# Shaping a nanobody against muconolactone delta-isomerase

The target is muconolactone delta-isomerase from Actinomycetes: MREFLVQITTTVPEGTAQEEVDRRRADEAVRARELAATGNLARLWRPVGESRSIGVWRAADEAELREKVLGTLPLSPWMSFDVTALDPHPNDPGPAKG

The starting binder is a nanobody of 119 residues: EVQLVESGGGVVQPGRSLRLSCAASGFSLSYGISSWVRQAPGKGLEWIGDIYPWGKTYYNPSLKSLVTISRDDSTNTLYLQMNSLRAEDTAIYYCAKRFFTSKGSITLWGKGTLVTVSS

Structure prediction before any mutation:
């Protein structure tokens, strides 16, 4: 699978019931764990002081990433995705040793 | 050609049930998010619910007890089951499909089907 840097901005439409927002956010956490288990979500961060997310995601290509991975997130109707495809860098130190 | 076509609307008596259909062509409903939305006369669009590829559904809380969304992947058809219909359920009902492209999200809408709840 190819890796992608993805920035996600979530904008909840005005007038959306808080119950619906809370329900989708709870389900988002569950879906994110599922996508981590399948290898589609590798890392996820939040910029300090901001609600948007930055992460490393995996799929066969960008179309699959958008339609079959990111588009499956419960909050996806309210999301915009900024996607950058990544290649390995020769100076990448690799995963931290445990 | 990509297309969504709703059917099953008409005049029904209050208290009755009705199932609407939405046939998709040119793409598969088993990917991405599909939705039902309605518009009553003189009103704005009202979201009814979404269905996800693995079958998870989300409903407008005010309609949750009255509606069920389902999908038949073998016929590429989306359904809306409505129960205990009331006069305020009179509306044009639309199905919609969201696509997530590199240029942003795009929503494909059906033409709509009219449901009139009247004695």
């Amino acid at each position: 699978m190819r890796e992608f840097l993805v920035q996600i901005t979530t904008t909840v439409p005005e007038g959306t019931a808080q119950e619906e927002v809370d329900r989708r956010r709870a389900d988002e956490a569950v879906r994110a764990r599922e996508l981590a288990a399948t290898g589609n979500l590798a890392r996820l961060w939040r910029p300090v002081g901001e609600s948007r997310s930055i992460g490393v995601w995996r799929a066969a290509d960008e179309a699959e990433l958008r339609e079959k991975v990111l588009g499956t997130l419960p909050l996806s109707p309210w999301m915009s995705f900024d996607v950058t495809a990544l290649d390995p860098h020769p100076n990448d130190p690799g995963p931290a040793k445990g | 050609e990509v297309q969504l076509v709703e059917s099953g609307g008409g005049v029904v008596q209050p208290g009755r049930s009705l199932r609407l259909s939405c046939a998709a062509s040119g793409f598969s409903l088993s990917y991405g998010i599909s939705s039902w939305v309605r518009q009553a006369p003189g009103k704005g669009l009202e979201w009814i619910g979404d269905i996800y590829p693995w079958g998870k559904t989300y409903y407008n809380p005010s309609l949750k007890s009255l509606v069920t969304i389902s999908r038949d992947d073998s016929t590429n058809t989306l359904y809306l089951q409505m129960n205990s219909l009331r006069a305020e359920d009179t509306a044009i009902y639309y199905c919609a499909k969201r696509f997530f492209t590199s240029k942003g999200s795009i929503t494909l809408w059906g033409k709509g089907t009219l449901v009139t709840v009247s004695s």

The site on the target has two helical stretches and a loop. One stretch presents Glu20, Arg23, Arg24, Asp27 and Arg31, and the other Arg66, Glu67, Lys68, Gly71 and Thr72. The loop from Leu73 to Pro77 offers an uncharged surface among all these charges, and leads into a strand carrying Phe81.

Every verdict on binding here comes from a computed assessment of a modelled interface, so neither structures nor outcomes are measured. Residues are numbered sequentially along each chain, not by an antibody scheme. Each round makes one or two replacements in the best design so far, called the template.

## First contacts across the binding loops

Round 1 makes the replacement Y31D in the binder's CDR1, and predicted affinity rises. Tyr31 rests against the target's Lys68, whereas the shorter Asp31 only grazes that lysine and its neighbour Glu67. Such light contact does not explain the gain by itself, but a negative charge near Lys68 is a plausible advantage. This variant becomes the template.

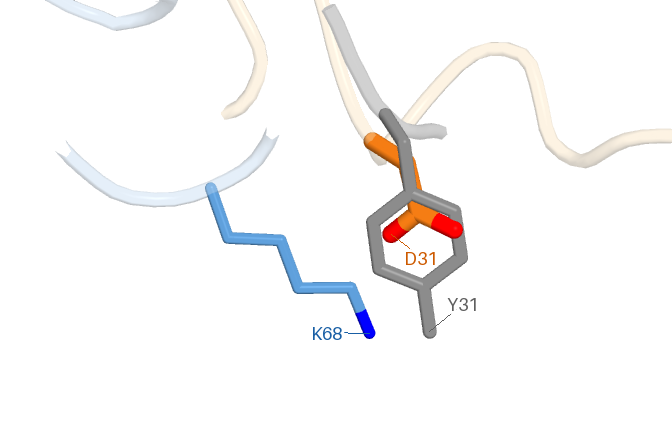
Y31D beside the target's Lys68, with the old side chain in gray, the new one in orange and the target residue in blue. These views use one predicted model apiece and draw its polar contacts as dashes; the text goes by what most predictions agree on, which may be fewer bonds.

Round 2 pairs F99N with F100N in CDR3, which is expected to reduce affinity sharply. In the template, Phe99 leans on the target's Glu67. Phe100 lies against the target's Arg66, Gly71, Ser76 and Phe81, and its backbone hydrogen bonds to Glu67. With small polar amides in place of both rings, the nanobody cannot be placed reliably on the target. Lost packing is the likely cause, though this round cannot divide the blame. Both phenylalanines stay.

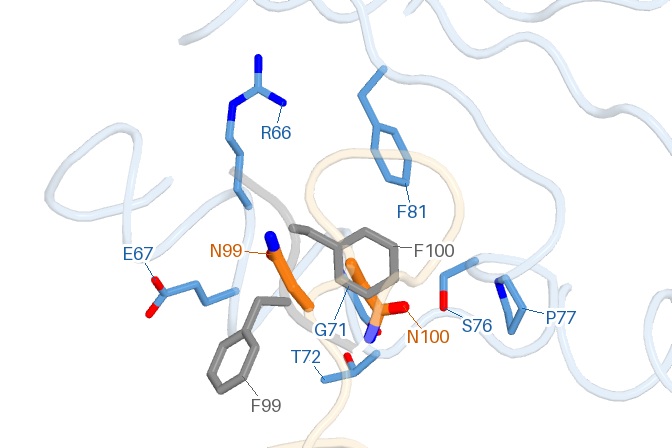
F99N and F100N with the target's Arg66, Glu67, Gly71, Ser76 and Phe81 among the surrounding residues.

In round 3, Y52A in CDR2 comes out behind in the prediction. Tyr52 covers the target's Thr72, Leu73 and Pro74, and hydrogen bonds to Arg24 and to the backbone of Leu73 and Pro74. Alanine has neither the ring nor the hydroxyl, and makes no lasting contact. The binder's Ile33 and Trp54 pick up contact with the target's Pro74, apparently too little to compensate. The template keeps Tyr52.

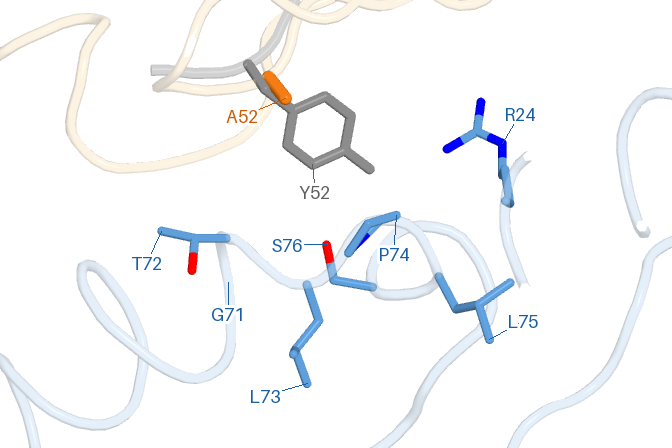
Y52A facing the target's Arg24 and the stretch from Gly71 to Ser76.

Round 4 combines Y58E in CDR2 with T101E in CDR3, and the predicted effect is strongly negative. Tyr58 lies along the target's Glu20, Arg23 and Arg24 and hydrogen bonds to Asp27, while the backbone of Thr101 bonds to the target's Arg66. The variant has no dependable bound arrangement. The nearby arginines might seem to welcome a glutamate at position 58, but Glu20 and Asp27 could repel it, and the ring's packing is gone. Either replacement could be responsible, and neither is kept.

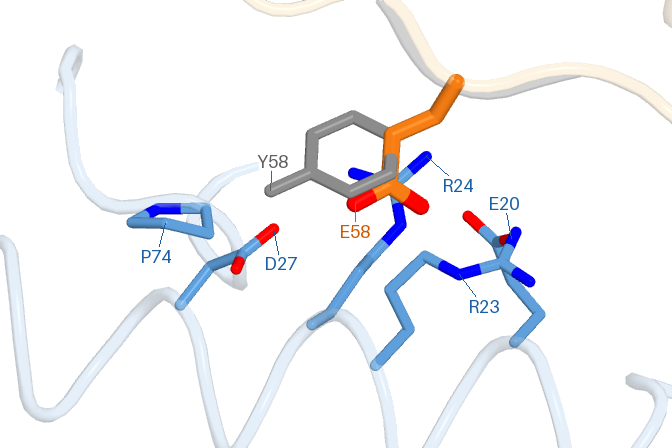
Y58E laid onto the earlier design's pose, with the target's Glu20, Arg23, Arg24, Asp27 and Pro74.

## CDR1 and the aromatic contacts on the helices

Round 5 tries I33A in CDR1, a replacement predicted to stabilize the complex. Ile33 presses on the target's Pro77, while Ala33 merely brushes Gly71. Elsewhere, the binder's Tyr52 gains a hydrogen bond to the target's Ser76 and its Trp54 reaches Pro74, although its Phe100 no longer rests on Arg66. Removing a branched side chain may let CDR2 settle more closely onto the target loop, a case of one contact given up to improve others. Ala33 joins the template.

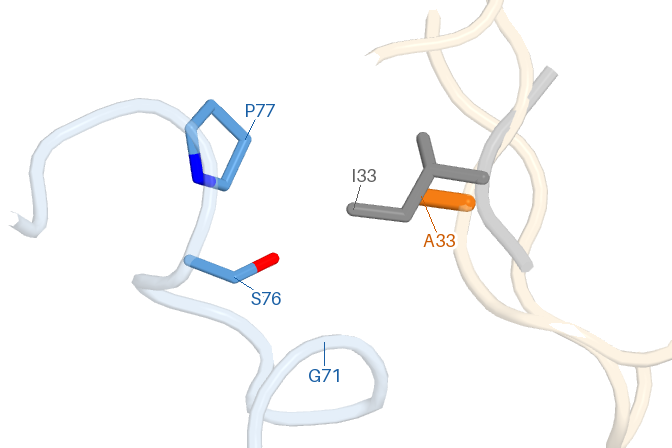
I33A near the target's Gly71, Ser76 and Pro77.

With D31T in round 6, predicted affinity falls steeply. In the current template, Asp31 forms a salt bridge with the target's Lys68. Neutral threonine cannot make that pair and only skims Glu67 and Lys68. The binder's Phe99 also loses its contact with the target's Glu67. The result supports the idea that charge matters at position 31, and the aspartate remains.

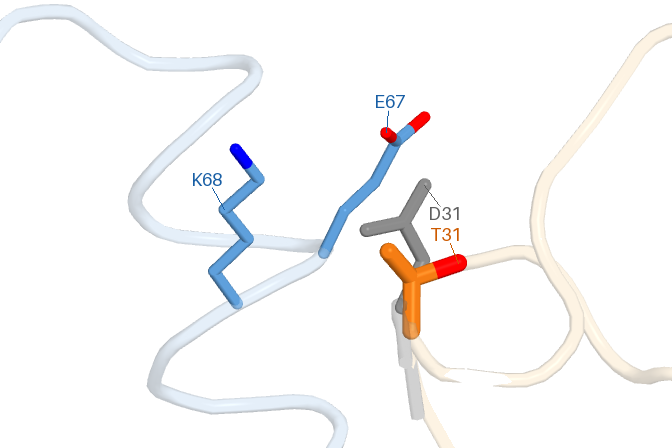
D31T next to the target's Glu67 and Lys68.

Round 7 makes the single CDR2 replacement Y58H, which comes out far behind in the prediction. Tyr58 here spans the target's Arg23, Arg24, Asp27 and Pro74, with a hydrogen bond to Asp27. The histidine variant yields no trustworthy placement, so its contacts are unknown. Histidine is aromatic too, but its smaller ring probably cannot both cover the arginine side chains and reach the aspartate. The template is unchanged.

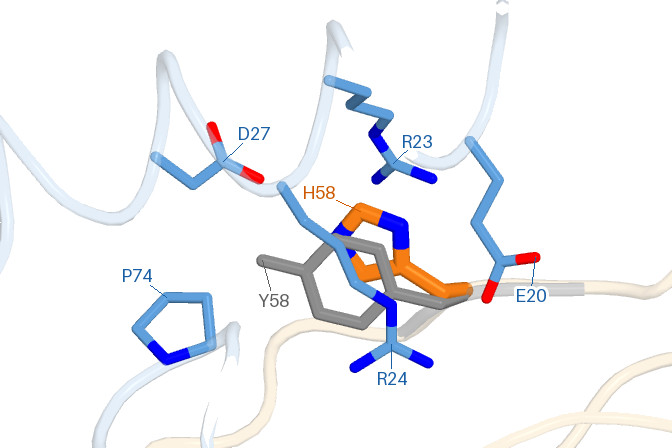
Y58H overlaid on the earlier design's pose, among the target's Glu20, Arg23, Arg24, Asp27 and Pro74.

Round 8 takes F99N on its own, and it is predicted to destabilize the complex severely. Both Phe99 and Asn99 sit against the target's Glu67, so the contacts do not explain the loss. Perhaps the ring buries more surface or helps hold CDR3 in shape. Phe99 stays. Since this replacement is so costly alone, round 2 says little about the separate worth of Phe100.

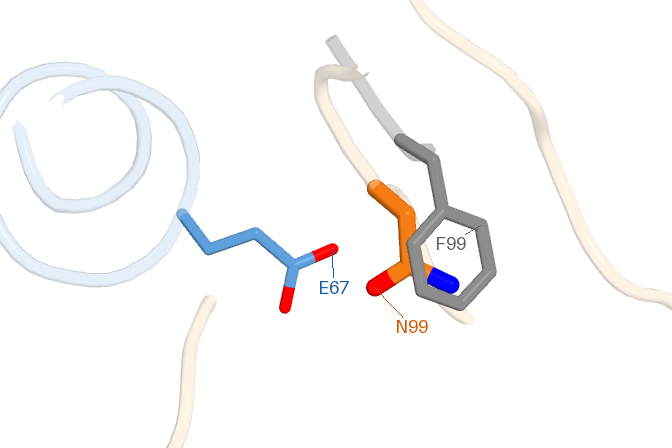
F99N alongside the target's Glu67.

Round 9 brings S30L to CDR1, and the predicted effect is negative. Neither serine nor leucine holds a steady contact with the target, leaving no direct explanation at the interface. A larger, greasy side chain may simply suit this part of the loop less well. Ser30 is retained.

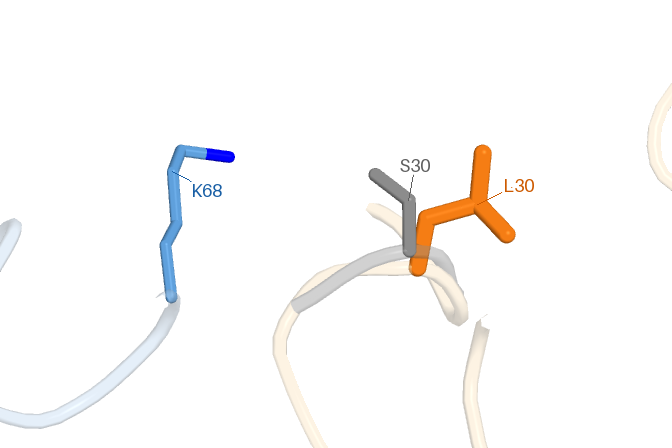
S30L shown with the target's Lys68.

## Around the target's Asp27 and Lys68

Round 10 introduces W54Y and K56R together in CDR2, and the pair is expected to enhance affinity. Trp54 lies against the target's Arg31, Thr72 and Pro74. Tyr54 gives up Pro74 but keeps the others and adds a hydrogen bond to the backbone of Thr72.

Lys56 forms a salt bridge with the target's Asp27 while sitting close to the like charge of Arg23. Arg56 keeps the bridge and rests against Asp27, without that close approach. Either the new hydrogen bond or the easier charge arrangement could help, and this round alone cannot separate them. Both replacements enter the template.

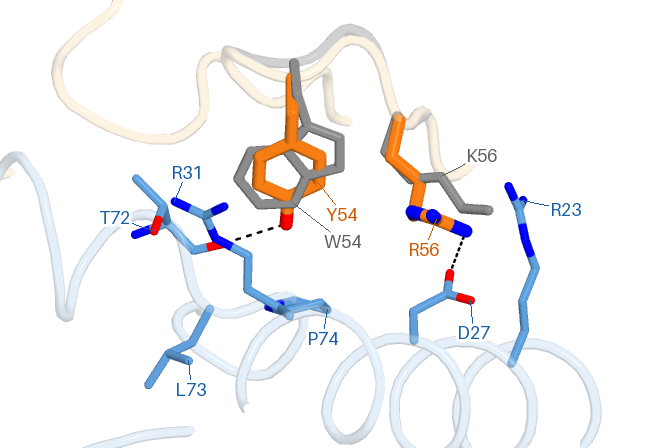
W54Y and K56R with the target's Arg23, Asp27, Arg31, Thr72, Leu73 and Pro74.

In round 11, D31Q lowers predicted affinity. Gln31 still lies against the target's Lys68, as Asp31 does, but its neutral amide cannot form the salt bridge. A backbone hydrogen bond from the binder's Phe100 to the target's Arg66 disappears as well. Touching the lysine seems to be worth less than pairing with its charge, and Asp31 stays.

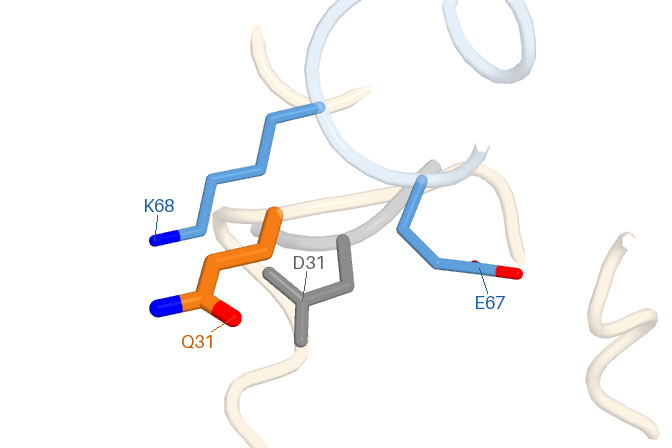
D31Q close to the target's Glu67 and Lys68.

Round 12 couples S30T with Y58P, and the variant is expected to reduce affinity greatly. Ser30 has only a glancing contact with the target's Lys68, whereas Tyr58 has its broad footing on Arg23, Arg24, Asp27 and Pro74. No credible bound structure emerges for the variant. Proline removes the ring and its hydrogen bond and may distort the backbone, which makes it the likelier culprit, though S30T is not tested alone. Both are dropped.

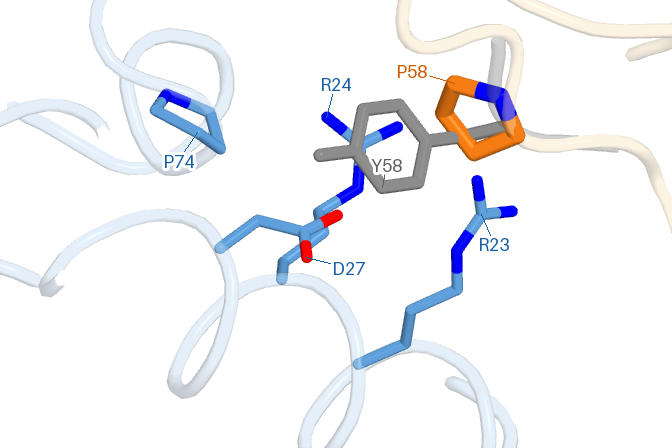
Y58P placed on the earlier design's pose, with the target's Arg23, Arg24, Asp27 and Pro74.

Round 13 tries D31P, and the prediction puts it far behind. Pro31 makes contact with the target's Glu67 and Lys68, but the salt bridge to Lys68 is lost. Proline also restricts the backbone, which may add a cost in the shape of CDR1. The template again keeps its aspartate.

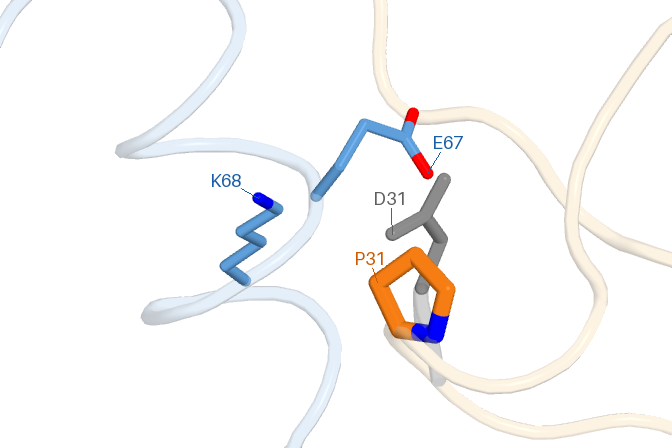
D31P against the target's Glu67 and Lys68.

## The target's Pro77 and the acidic helix residues

Round 14 makes R98H in CDR3, with a strongly negative predicted effect. Arg98 lies on the target's Pro77 and hydrogen bonds to its backbone. With histidine there, the nanobody's position on the target becomes uncertain. The shorter, stiffer side chain probably lacks the reach to do both jobs, and Arg98 is kept.

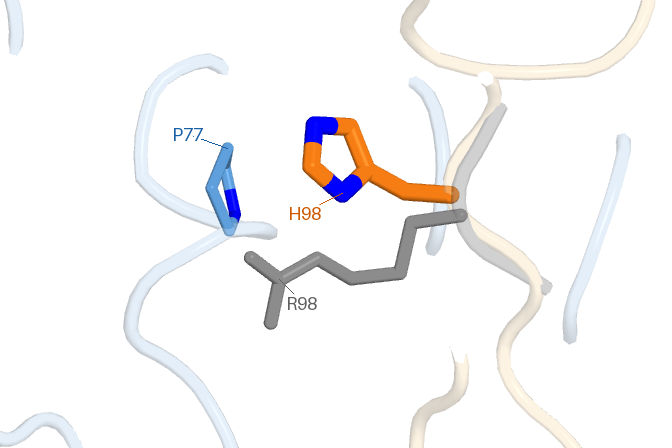
R98H beside the target's Pro77.

Round 15 joins G32S in CDR1 to F99Y in CDR3, and predicted affinity is about unchanged. Gly32 lightly touches the target's Glu67, Gly71 and Thr72, while Ser32 brushes only Glu67. Tyr99 rests on Glu67 just as Phe99 does, and the binder's Arg98 loses its hydrogen bond to the target's Pro77 backbone. Set beside round 8, this suggests that position 99 accepts another aromatic ring, although the two replacements could be offsetting each other. The template stands.

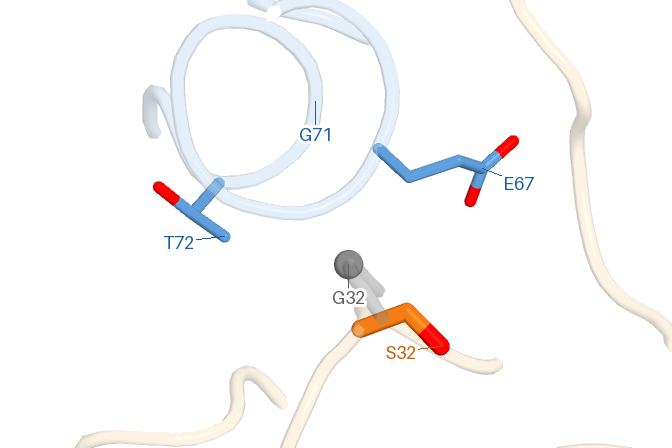
G32S with the target's Glu67, Gly71 and Thr72.

Round 16 applies R56K, and the predicted effect is essentially neutral. Lysine, like arginine, lies against the target's Asp27 and forms a salt bridge with it. This variant differs from the template that entered round 10 only by W54Y, so the gain in that round appears to come mainly from Tyr54. With no advantage to switching, Arg56 remains.

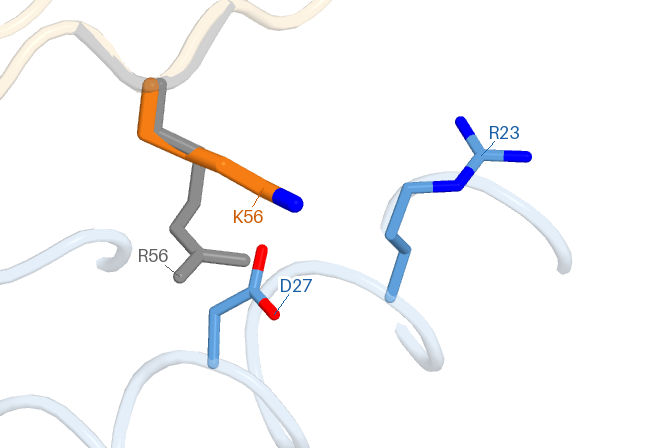
R56K near the target's Arg23 and Asp27.

## The whole interface

The best design overall is the template from round 10, which carries Y31D, I33A, W54Y and K56R. It comes out far ahead of the starting nanobody in the prediction, and its interface is modelled with confidence.

Its sequence is: EVQLVESGGGVVQPGRSLRLSCAASGFSLSDGASSWVRQAPGKGLEWIGDIYPYGRTYYNPSLKSLVTISRDDSTNTLYLQMNSLRAEDTAIYYCAKRFFTSKGSITLWGKGTLVTVSS

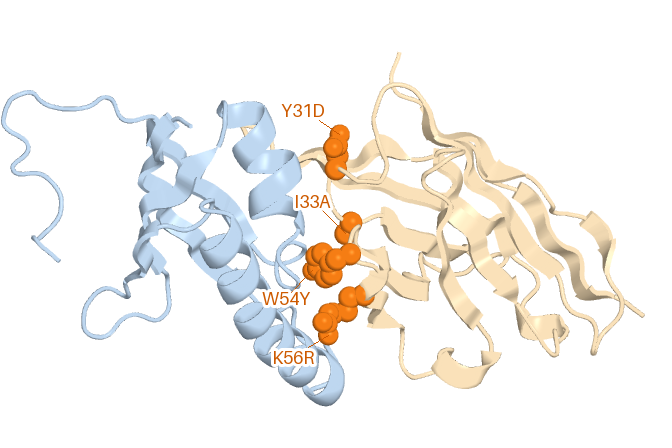
The whole final complex, with the target in pale blue, the binder in pale orange and the side chains that differ from the start as orange spheres.

For this target, the predictions favor CDR2 tyrosines that both cover surface and make hydrogen bonds: Tyr52 on the target loop around Pro74, Tyr54 on Arg31 and Thr72, and Tyr58 along Arg23, Arg24 and Asp27. In CDR3 they favor a long arginine at 98 to reach the target's Pro77, and an aromatic ring at 99. The binder's Phe100 fits against the target's Gly71, Ser76 and Phe81, though its contribution is never isolated.

Around these rings, the favored design matches the target's charges. Binder position 31 does best with aspartate facing Lys68, and position 56 takes either arginine or lysine facing Asp27. The binder's Asp50, Lys64 and Lys97 also pair with the target's Arg24, Glu19 and Glu67, respectively, but are never varied. At binder position 33, a small alanine is preferred to isoleucine.

The predictions argue against removing the charge at 31, putting leucine at 30, shortening Arg98 to histidine, or trading the rings at 52, 58 and 99 for smaller side chains.